# Shaping a minibinder against an HTH hxlR-type protein

The target is an HTH hxlR-type domain-containing protein from Thermoprotei, or possibly one domain of it: MYSLWEKFRKNEDYYKIIQSRWGIPILLVLKNKEKTKIYDLMMNVIGFGPRPSYKSFKDFLRKMENLGLVSIQSNVVVLTELGANLANIAEELINRVDGLIENYRGRSQEQ

The starting binder is an 80-residue minibinder: NDNDEAMRIIRRMMSILYRYLFTLAFIEIMAEKEIRSGGENKEEAKELLELAKELMSIIVSILFKLEEILKELEEEDDDD

Predicted structure:
């Protein structure tokens, strides 16, 4: 049955957020700060790569809003319920990758 | 200089591989959820889970080899 593949395709846009430069950082900052103005959110994300333009950052946030991950009112950004769930998944992804790396490091080192 | 360009390429390759790791970890979570719920796709999800784990292990191995090469290139610059 091909139905698992169809579930994957339904969620393709959310996978793109996870794979993006800013998606995981934005979700994690908003998980920790609850409410953030757009500019303050951008300043917190700068430490995760090259500095974005303000316009480019706002356009990405609107993409996240169109997917139902965030809510933006009067330049204040908050996670939706769906966004908070995706932020929890993003945190779990980081922990899984870290665990795999640490496990491999233990196996590659002699005694 | 050739060492600087090589290091930039390696760092770019590692960045790409990390993104694949995140994608595969997400697939892992989705497969585990299907297995736990006992859905009609449980056996397909088990196969996908095993494949995802195998691919992630390969990618981590490649990341460690790239890290070793990067370290060697950095040590050559220090010796100069």
């Amino acid at each position: 049955m091909y139905s698992l593949w169809e579930k994957f395709r339904k969620n393709e846009d959310y996978y793109k957020i996870i794979q993006s430069r800013w998606g995981i950082p934005i979700l994690l900052v908003l998980k920790n700060k609850e409410k953030t103005k757009i500019y303050d959110l951008m300043m917190n994300v700068i430490g995760f790569g090259p500095r974005p333009s303000y316009k480019s950052f706002k356009d990405f946030l609107r993409k996240m809003e169109n997917l139902g991950l965030v809510s933006i009112q009067s330049n204040v950004v908050v996670l939706t319920e769906l966004g908070a769930n995706l932020a929890n998944i993003a945190e779990e992804l980081i922990n899984r990758v870290d665990g795999l790396i640490e496990n491999y490091r233990g196996r590659s080192q002699e005694q | 200089n050739d060492n600087d360009e090589a290091m930039r390429i390696i760092r770019r390759m590692m960045s790409i591989l990390y993104r694949y790791l995140f994608t595969l970890a997400f697939i892992e979570i989705m497969a585990e959820k299907e297995i736990r719920s006992g859905g009609e796709n449980k056996e397909e999800a088990k196969e996908l889970l095993e494949l995802a784990k195998e691919l992630m292990s390969i990618i981590v191995s490649i990341l460690f080899k790239l890290e070793e090469i990067l370290k060697e290139l950095e040590e050559e610059d220090d010796d100069d």

The site combines the target's N-terminal region, including Phe8, Tyr15 and Gln19, with a helical stretch from Ile89 to Arg105. The starting binder has no reliably modelled position on it. All structures and binding effects here are model predictions, so experiments might show otherwise.

Each candidate carries mutations in the binder and is compared with the parent sequence, the best design up to that point.

## The binder's second helix near the target's Leu100

Does asparagine in place of Ser57, with tyrosine in place of Leu63, hold the target more firmly than the starting sequence does? Yes, the prediction is firmer binding, and this candidate becomes the parent sequence. The binder now settles into a defined position. Yet Asn57 only grazes the target's Leu100 and Tyr63 has no consistent partner, so the contacts do not explain the gain.

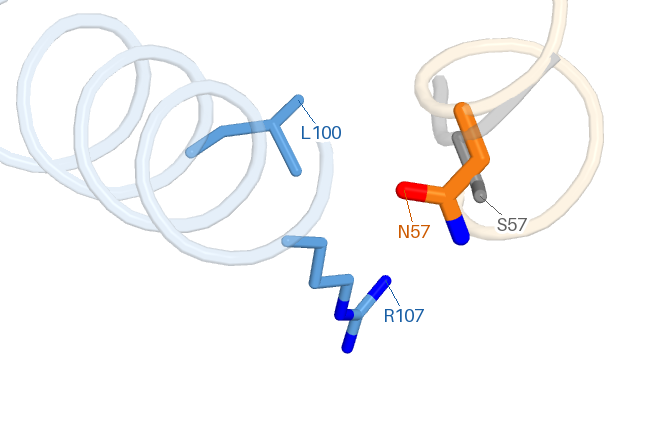
Asparagine (orange) in place of Ser57 (gray), with the target's Leu100 and Arg107 in blue. Only one of the repeated predictions is pictured each time, with dashes for its possible hydrogen bonds; the text goes by what most predictions agree on, which may be fewer bonds.

What is the impact of alanine in place of both Arg19 and Val60? Strongly negative, the model predicts, and the binder no longer docks reliably. In the parent sequence, Arg19 lies against the target's Gln19 and hydrogen-bonds to its backbone, while Val60 rests on the target's Leu100 and Tyr104. Alanine probably lacks the reach for either job, though the two losses cannot be separated.

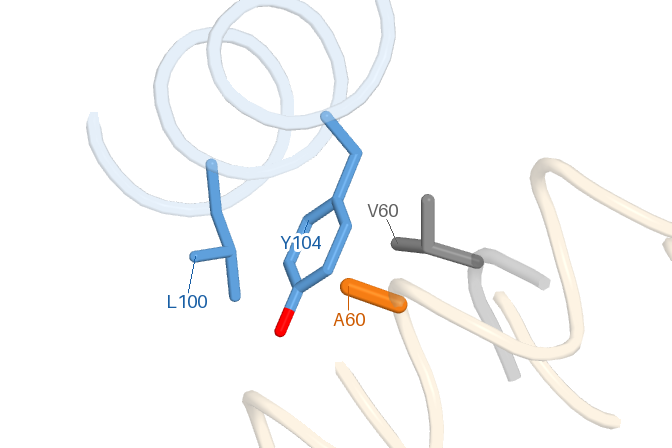
Alanine in place of Val60, with the target's Leu100 and Tyr104.

## The first helix, from the target's Arg96 to its Gln19

True or false: histidine in place of Glu28 loosens binding. True; predicted binding is far weaker. Glu28 forms a salt bridge with the target's Arg96, and with histidine no dependable arrangement is found. Histidine cannot supply a negative charge, which suggests that this ion pair helps locate the helix.

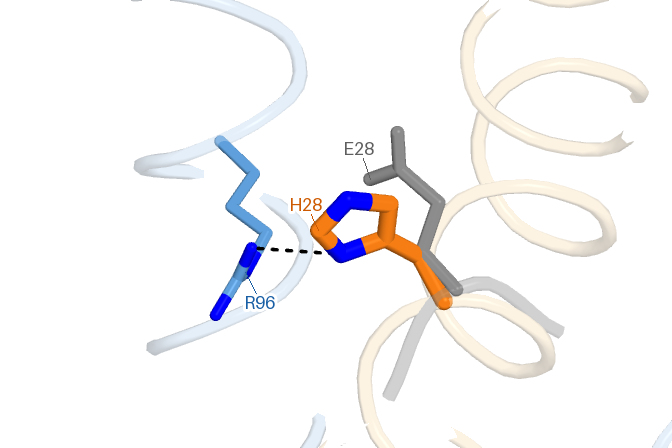
Histidine in place of Glu28, with the target's Arg96.

Does isoleucine in place of Glu32 secure the target better? No, the expected hold is weaker. Glu32 also pairs with the target's Arg96, whereas isoleucine finds no lasting contact. The binder's Ala25 and Ile29 lose touch with that arginine, and its Met30 leaves the target's Phe8. A new hydrogen bond from the binder's Tyr18 to the target's Asp98 does not compensate. The arginine appears to favor having both acids nearby.

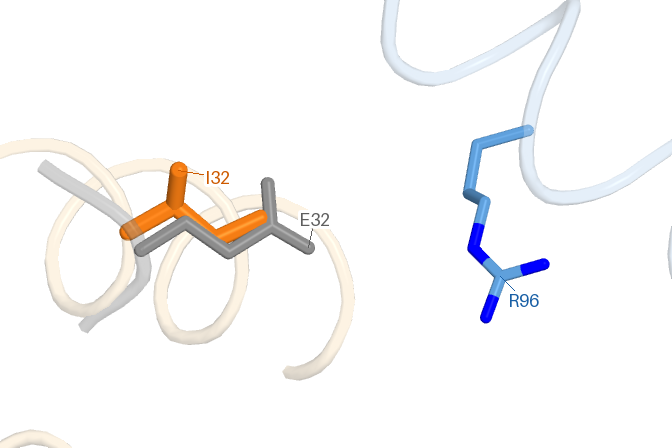
Isoleucine in place of Glu32, with the target's Arg96.

How does isoleucine in place of Leu21 affect binding? The predicted effect is severely negative. Leu21 sits against the target's Val97, and its isomer leaves the complex without a well-defined geometry. Both are equally large and hydrophobic, so shape is the likely issue: isoleucine branches closer to the backbone and may not fit the same space.

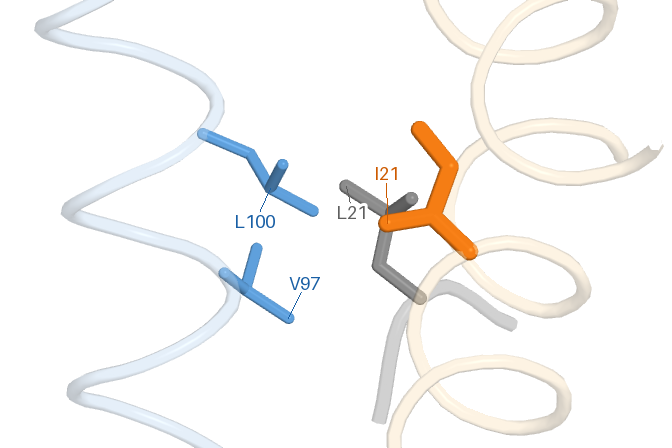
Isoleucine in place of Leu21, with the target's Val97 and Leu100.

True or false: serine in place of Thr23 makes binding less tight. True, according to the model. Thr23 brushes the target's Tyr15 and Gln19; serine brushes these and the target's Ile18 too. The bond from the binder's Tyr18 to the target's Asp98 also appears. Threonine's methyl group may improve the fit, but the contacts offer no clear reason for the decline.

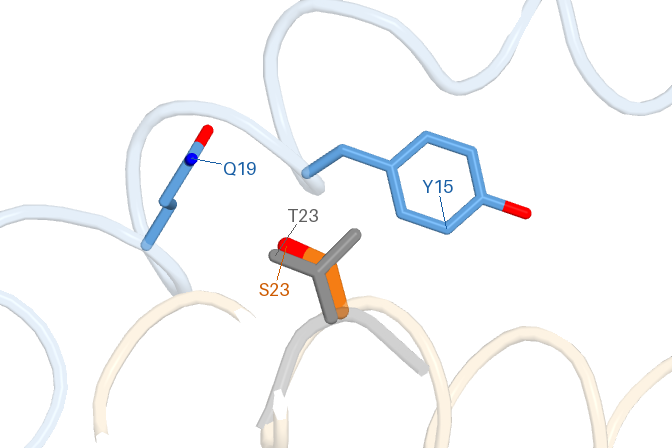
Serine in place of Thr23, with the target's Tyr15 and Gln19.

## The second helix along the target's Tyr104 and Arg105

Is the target held more firmly with valine in place of Phe64? Yes, predicted binding improves, and the parent sequence takes up Val64. Phenylalanine spans the target's Ile101, Tyr104 and Arg105, while valine keeps only the latter two. However, the binder's Val60 and Tyr63 now reach Ile101, and its Tyr18 hydrogen-bonds to the target's Asp98. Removing the bulky ring seems to let these other residues settle closer.

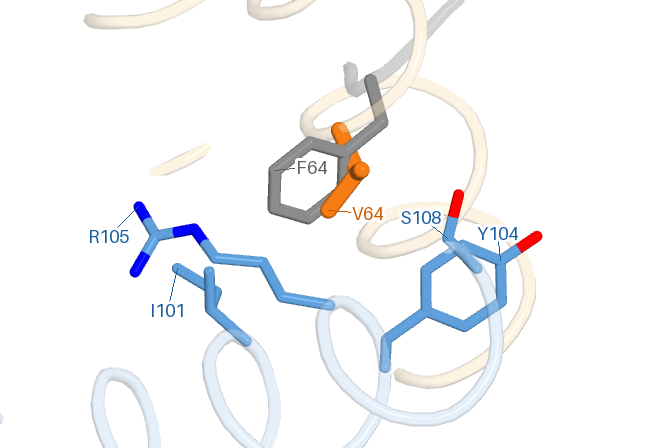
Valine in place of Phe64, with the target's Ile101, Tyr104, Arg105 and Ser108.

What is the effect of phenylalanine in place of Ser37 together with isoleucine in place of Met56? Most likely negligible for predicted binding, so the parent sequence stays. Position 37 loses a faint contact with the target's Tyr2, and position 56 goes from resting on the target's Leu100 to skimming it. The binder's Leu21 gains the target's Ile101 as Val60 loses it, one of several exchanges that may cancel out.

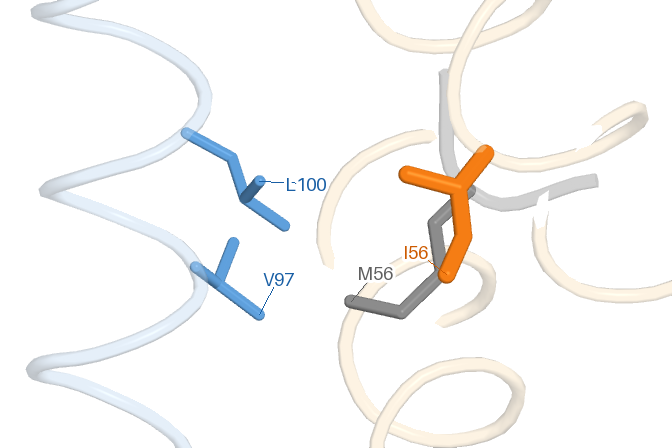
Isoleucine in place of Met56, with the target's Val97 and Leu100.

True or false: aspartate in place of Asn57, with proline in place of Glu67, weakens binding. True, and the computed loss is large. Asp57 lightly touches the target's Tyr104 and Arg107 as well as Leu100. Pro67 gives up the salt bridge from Glu67 to the target's Arg105, and proline also tends to disrupt helices. That makes it the likelier cause, although neither mutation is tried alone.

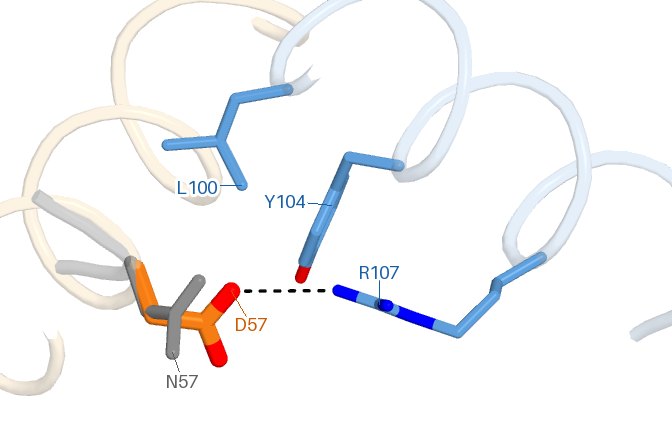
Aspartate in place of Asn57, with the target's Leu100, Tyr104 and Arg107.

Does threonine in place of Val64 give a firmer grip? No, the predicted grip is about the same, and valine is kept. Close packing against the target's Tyr104 and Arg105 gives way to light contact with those two and Ile101. Threonine is valine-shaped but polar, so compactness appears to matter more here than hydrophobicity.

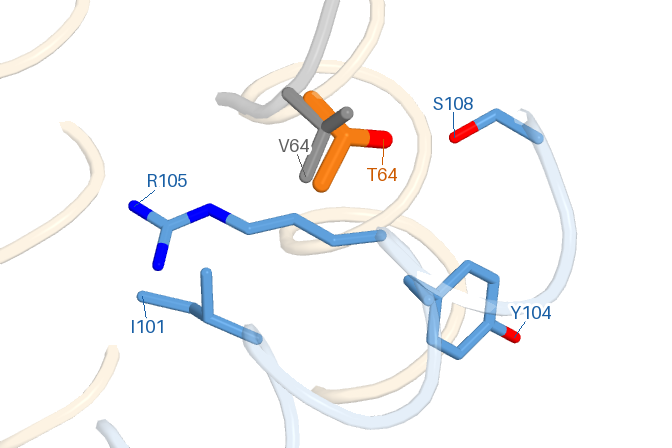
Threonine in place of Val64, with the target's Ile101, Tyr104, Arg105 and Ser108.

## The first helix and the target's N-terminal region

How does binding respond to threonine in place of Arg19 and methionine in place of Thr23? Negatively, in the prediction. Met23 lies against the target's Gln19, as Thr23 now does in the parent sequence. Thr19, however, loses the arginine's hydrogen bond to the Gln19 backbone and its packing with the target's Gln19 and Ser20. The binder's Phe22 also leaves the target's Val97. Arginine's long reach is plausibly missed, though methionine may share responsibility.

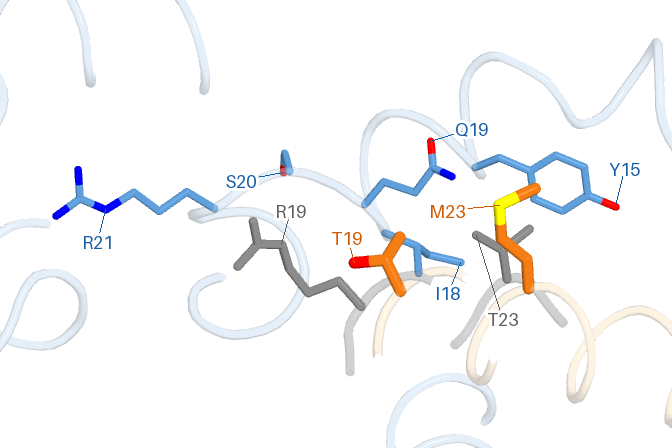
Methionine in place of Thr23 and threonine in place of Arg19, with the target's Tyr15, Ile18, Gln19, Ser20 and Arg21.

True or false: phenylalanine in place of Leu21, with histidine in place of Lys33, binds less tightly. True; modelled binding falls sharply, and the binder's placement becomes uncertain. The parent sequence has Leu21 against the target's Val97 and Lys33 against the target's Met1 and Tyr2. The result fits a need for leucine's particular shape, but histidine could contribute too.

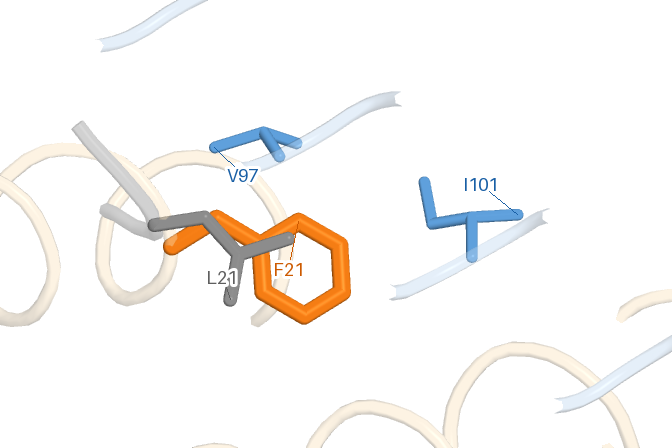
Phenylalanine in place of Leu21, with the target's Val97 and Ile101.

Do glutamate in place of Phe26 and serine in place of Glu68 strengthen the hold? No, it is predicted to be much weaker, with no reliable docking. Phe26 nestles among the target's Phe8, Ile89 and Leu93, while Glu68 just grazes the target's Ser108. Burying a charge among hydrophobic side chains is costly, making Glu26 the more probable cause.

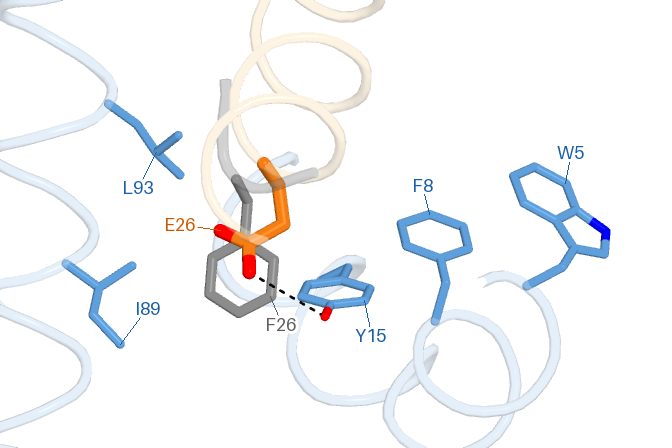
Glutamate in place of Phe26, with the target's Trp5, Phe8, Tyr15, Ile89 and Leu93.

What does isoleucine in place of Met30 do to binding? The expected impact is negative. Methionine reaches the target's Met1 and Trp5, whereas the shorter, stiffer isoleucine meets the target's Phe8. The binder's Asn41 gains the target's Ser3, but Val64 loses the target's Arg105. Changes so far apart suggest that the whole binder shifts.

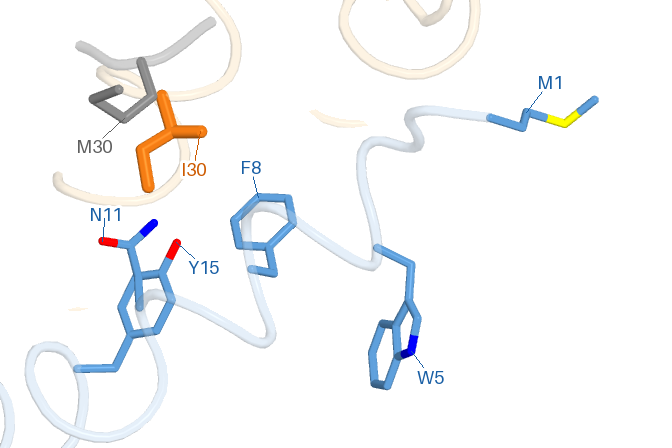
Isoleucine in place of Met30, with the target's Met1, Trp5, Phe8, Asn11 and Tyr15.

True or false: tyrosine in place of Thr23, with isoleucine in place of Glu68, reduces binding. True, as modelled. Position 23 trades the target's Gln19 for its Tyr15, and position 68 loses its slight contact with the target's Ser108. The binder's Arg19 also loses its backbone hydrogen bond, while Phe22 and Phe26 part from the target's Val97 and Ile89, respectively. The large ring may displace its neighbors, though Ile68 cannot be excluded.

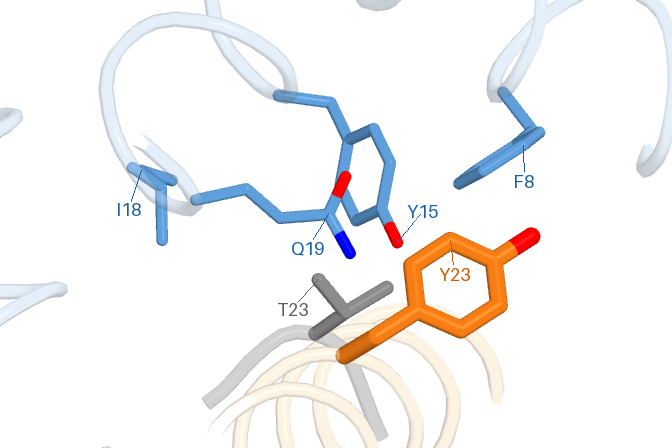
Tyrosine in place of Thr23, with the target's Phe8, Tyr15, Ile18 and Gln19.

Is binding firmer with lysine in place of Tyr20 and leucine in place of Tyr63? No, it is computed to be less firm. Lys20 only skims the target's Gln19, where tyrosine packs closely, and Leu63 loses the target's Ile101. The binder's Tyr18 and Val64 also lose the target's Asp98 and Arg105, respectively, although Asn41 gains the target's Leu4. Either tyrosine, or both, may help seat the binder.

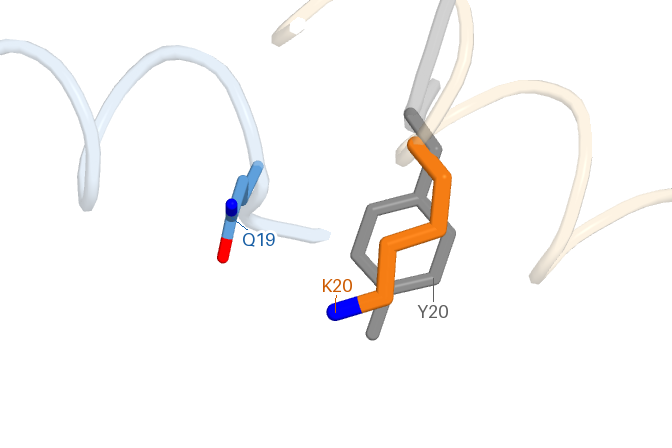
Lysine in place of Tyr20, with the target's Gln19.

## Around the target's Leu93 and Tyr104

What is the impact of leucine in place of both Phe22 and Ile29? Positive, the model predicts, and both mutations enter the parent sequence. Leu22 keeps the target's Ile24, Leu93, Ile94 and Val97 but lets go of its Ile18. Leu29 keeps the target's Glu92, Leu93 and Arg96 but not its Met1. With no new partners, the gain may reflect an easier fit or leucine's preference for helices, and neither mutation can be credited alone.

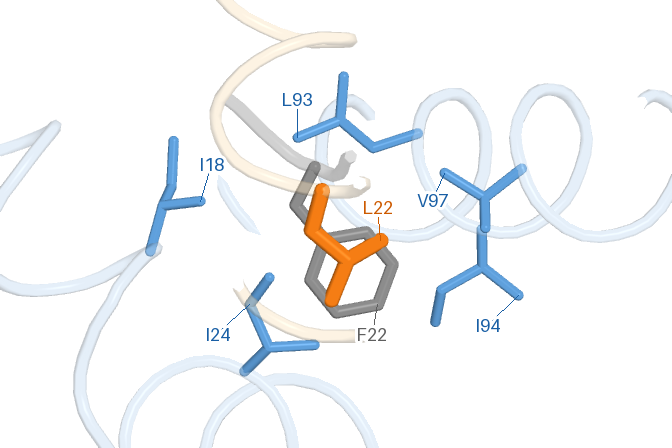
Leucine in place of Phe22, with the target's Ile18, Ile24, Leu93, Ile94 and Val97.

True or false: aspartate in place of both Ser61 and Glu67 loosens binding. False; predicted binding is tighter, and both are carried forward. Asp61 lies against the target's Tyr104, as serine does, and adds a hydrogen bond to it. Asp67 retains the salt bridge to the target's Arg105 with a shorter side chain. The new bond is an appealing explanation, but the pair is only assessed together.

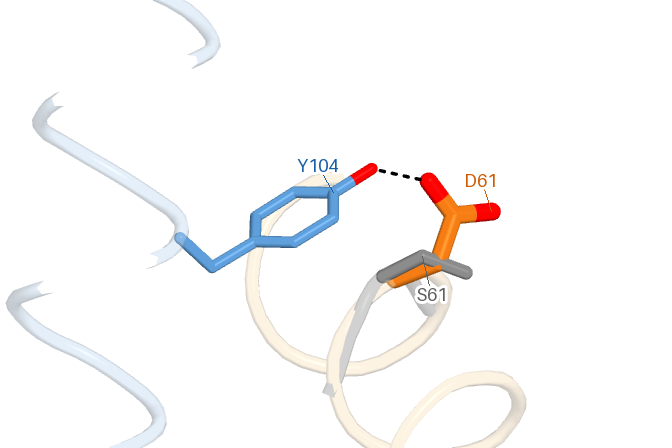
Aspartate in place of Ser61, with the target's Tyr104.

## The whole interface

That candidate is the best overall, with a confidently modelled interface and far better predicted binding than the start. It carries Leu22, Leu29, Asn57, Asp61, Tyr63, Val64 and Asp67.

Its sequence is: NDNDEAMRIIRRMMSILYRYLLTLAFIELMAEKEIRSGGENKEEAKELLELAKELMNIIVDIYVKLDEILKELEEEDDDD

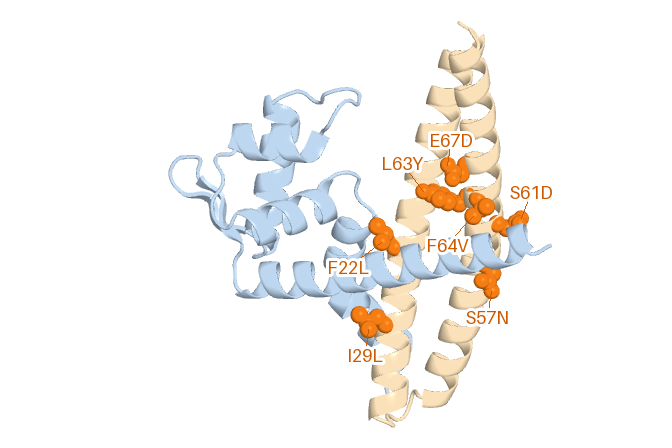
The final complex, with the target pale blue, the binder pale orange and side chains that differ from the start as orange spheres.

On the binder's first helix, the predictions favor a well-fitted hydrophobic center: Leu21 against the target's Val97, Leu22 among its Ile24, Leu93, Ile94 and Val97, and Phe26 between its Tyr15, Ile89 and Leu93. Polar contacts border this center. The binder's Glu28 and Glu32 pair with the target's Arg96, with Leu29 packed alongside, and its Tyr18 hydrogen-bonds to the target's Asp98. Around the target's Gln19, the favored binder residues are a long arginine at 19, tyrosine at 20 and threonine at 23.

On the second helix, the predictions favor Val60 and Tyr63 against the target's Ile101, a compact valine or threonine at 64, a hydrogen-bond partner for the target's Tyr104 at 61, and an acid facing its Arg105 at 67.

They argue against removing either acid beside the target's Arg96, putting isoleucine at binder position 21 or 30, serine at 23, or a bulky ring at 64. Charge at 26, proline at 67 and short side chains at 19 also look unfavorable, though that evidence comes only from paired mutations.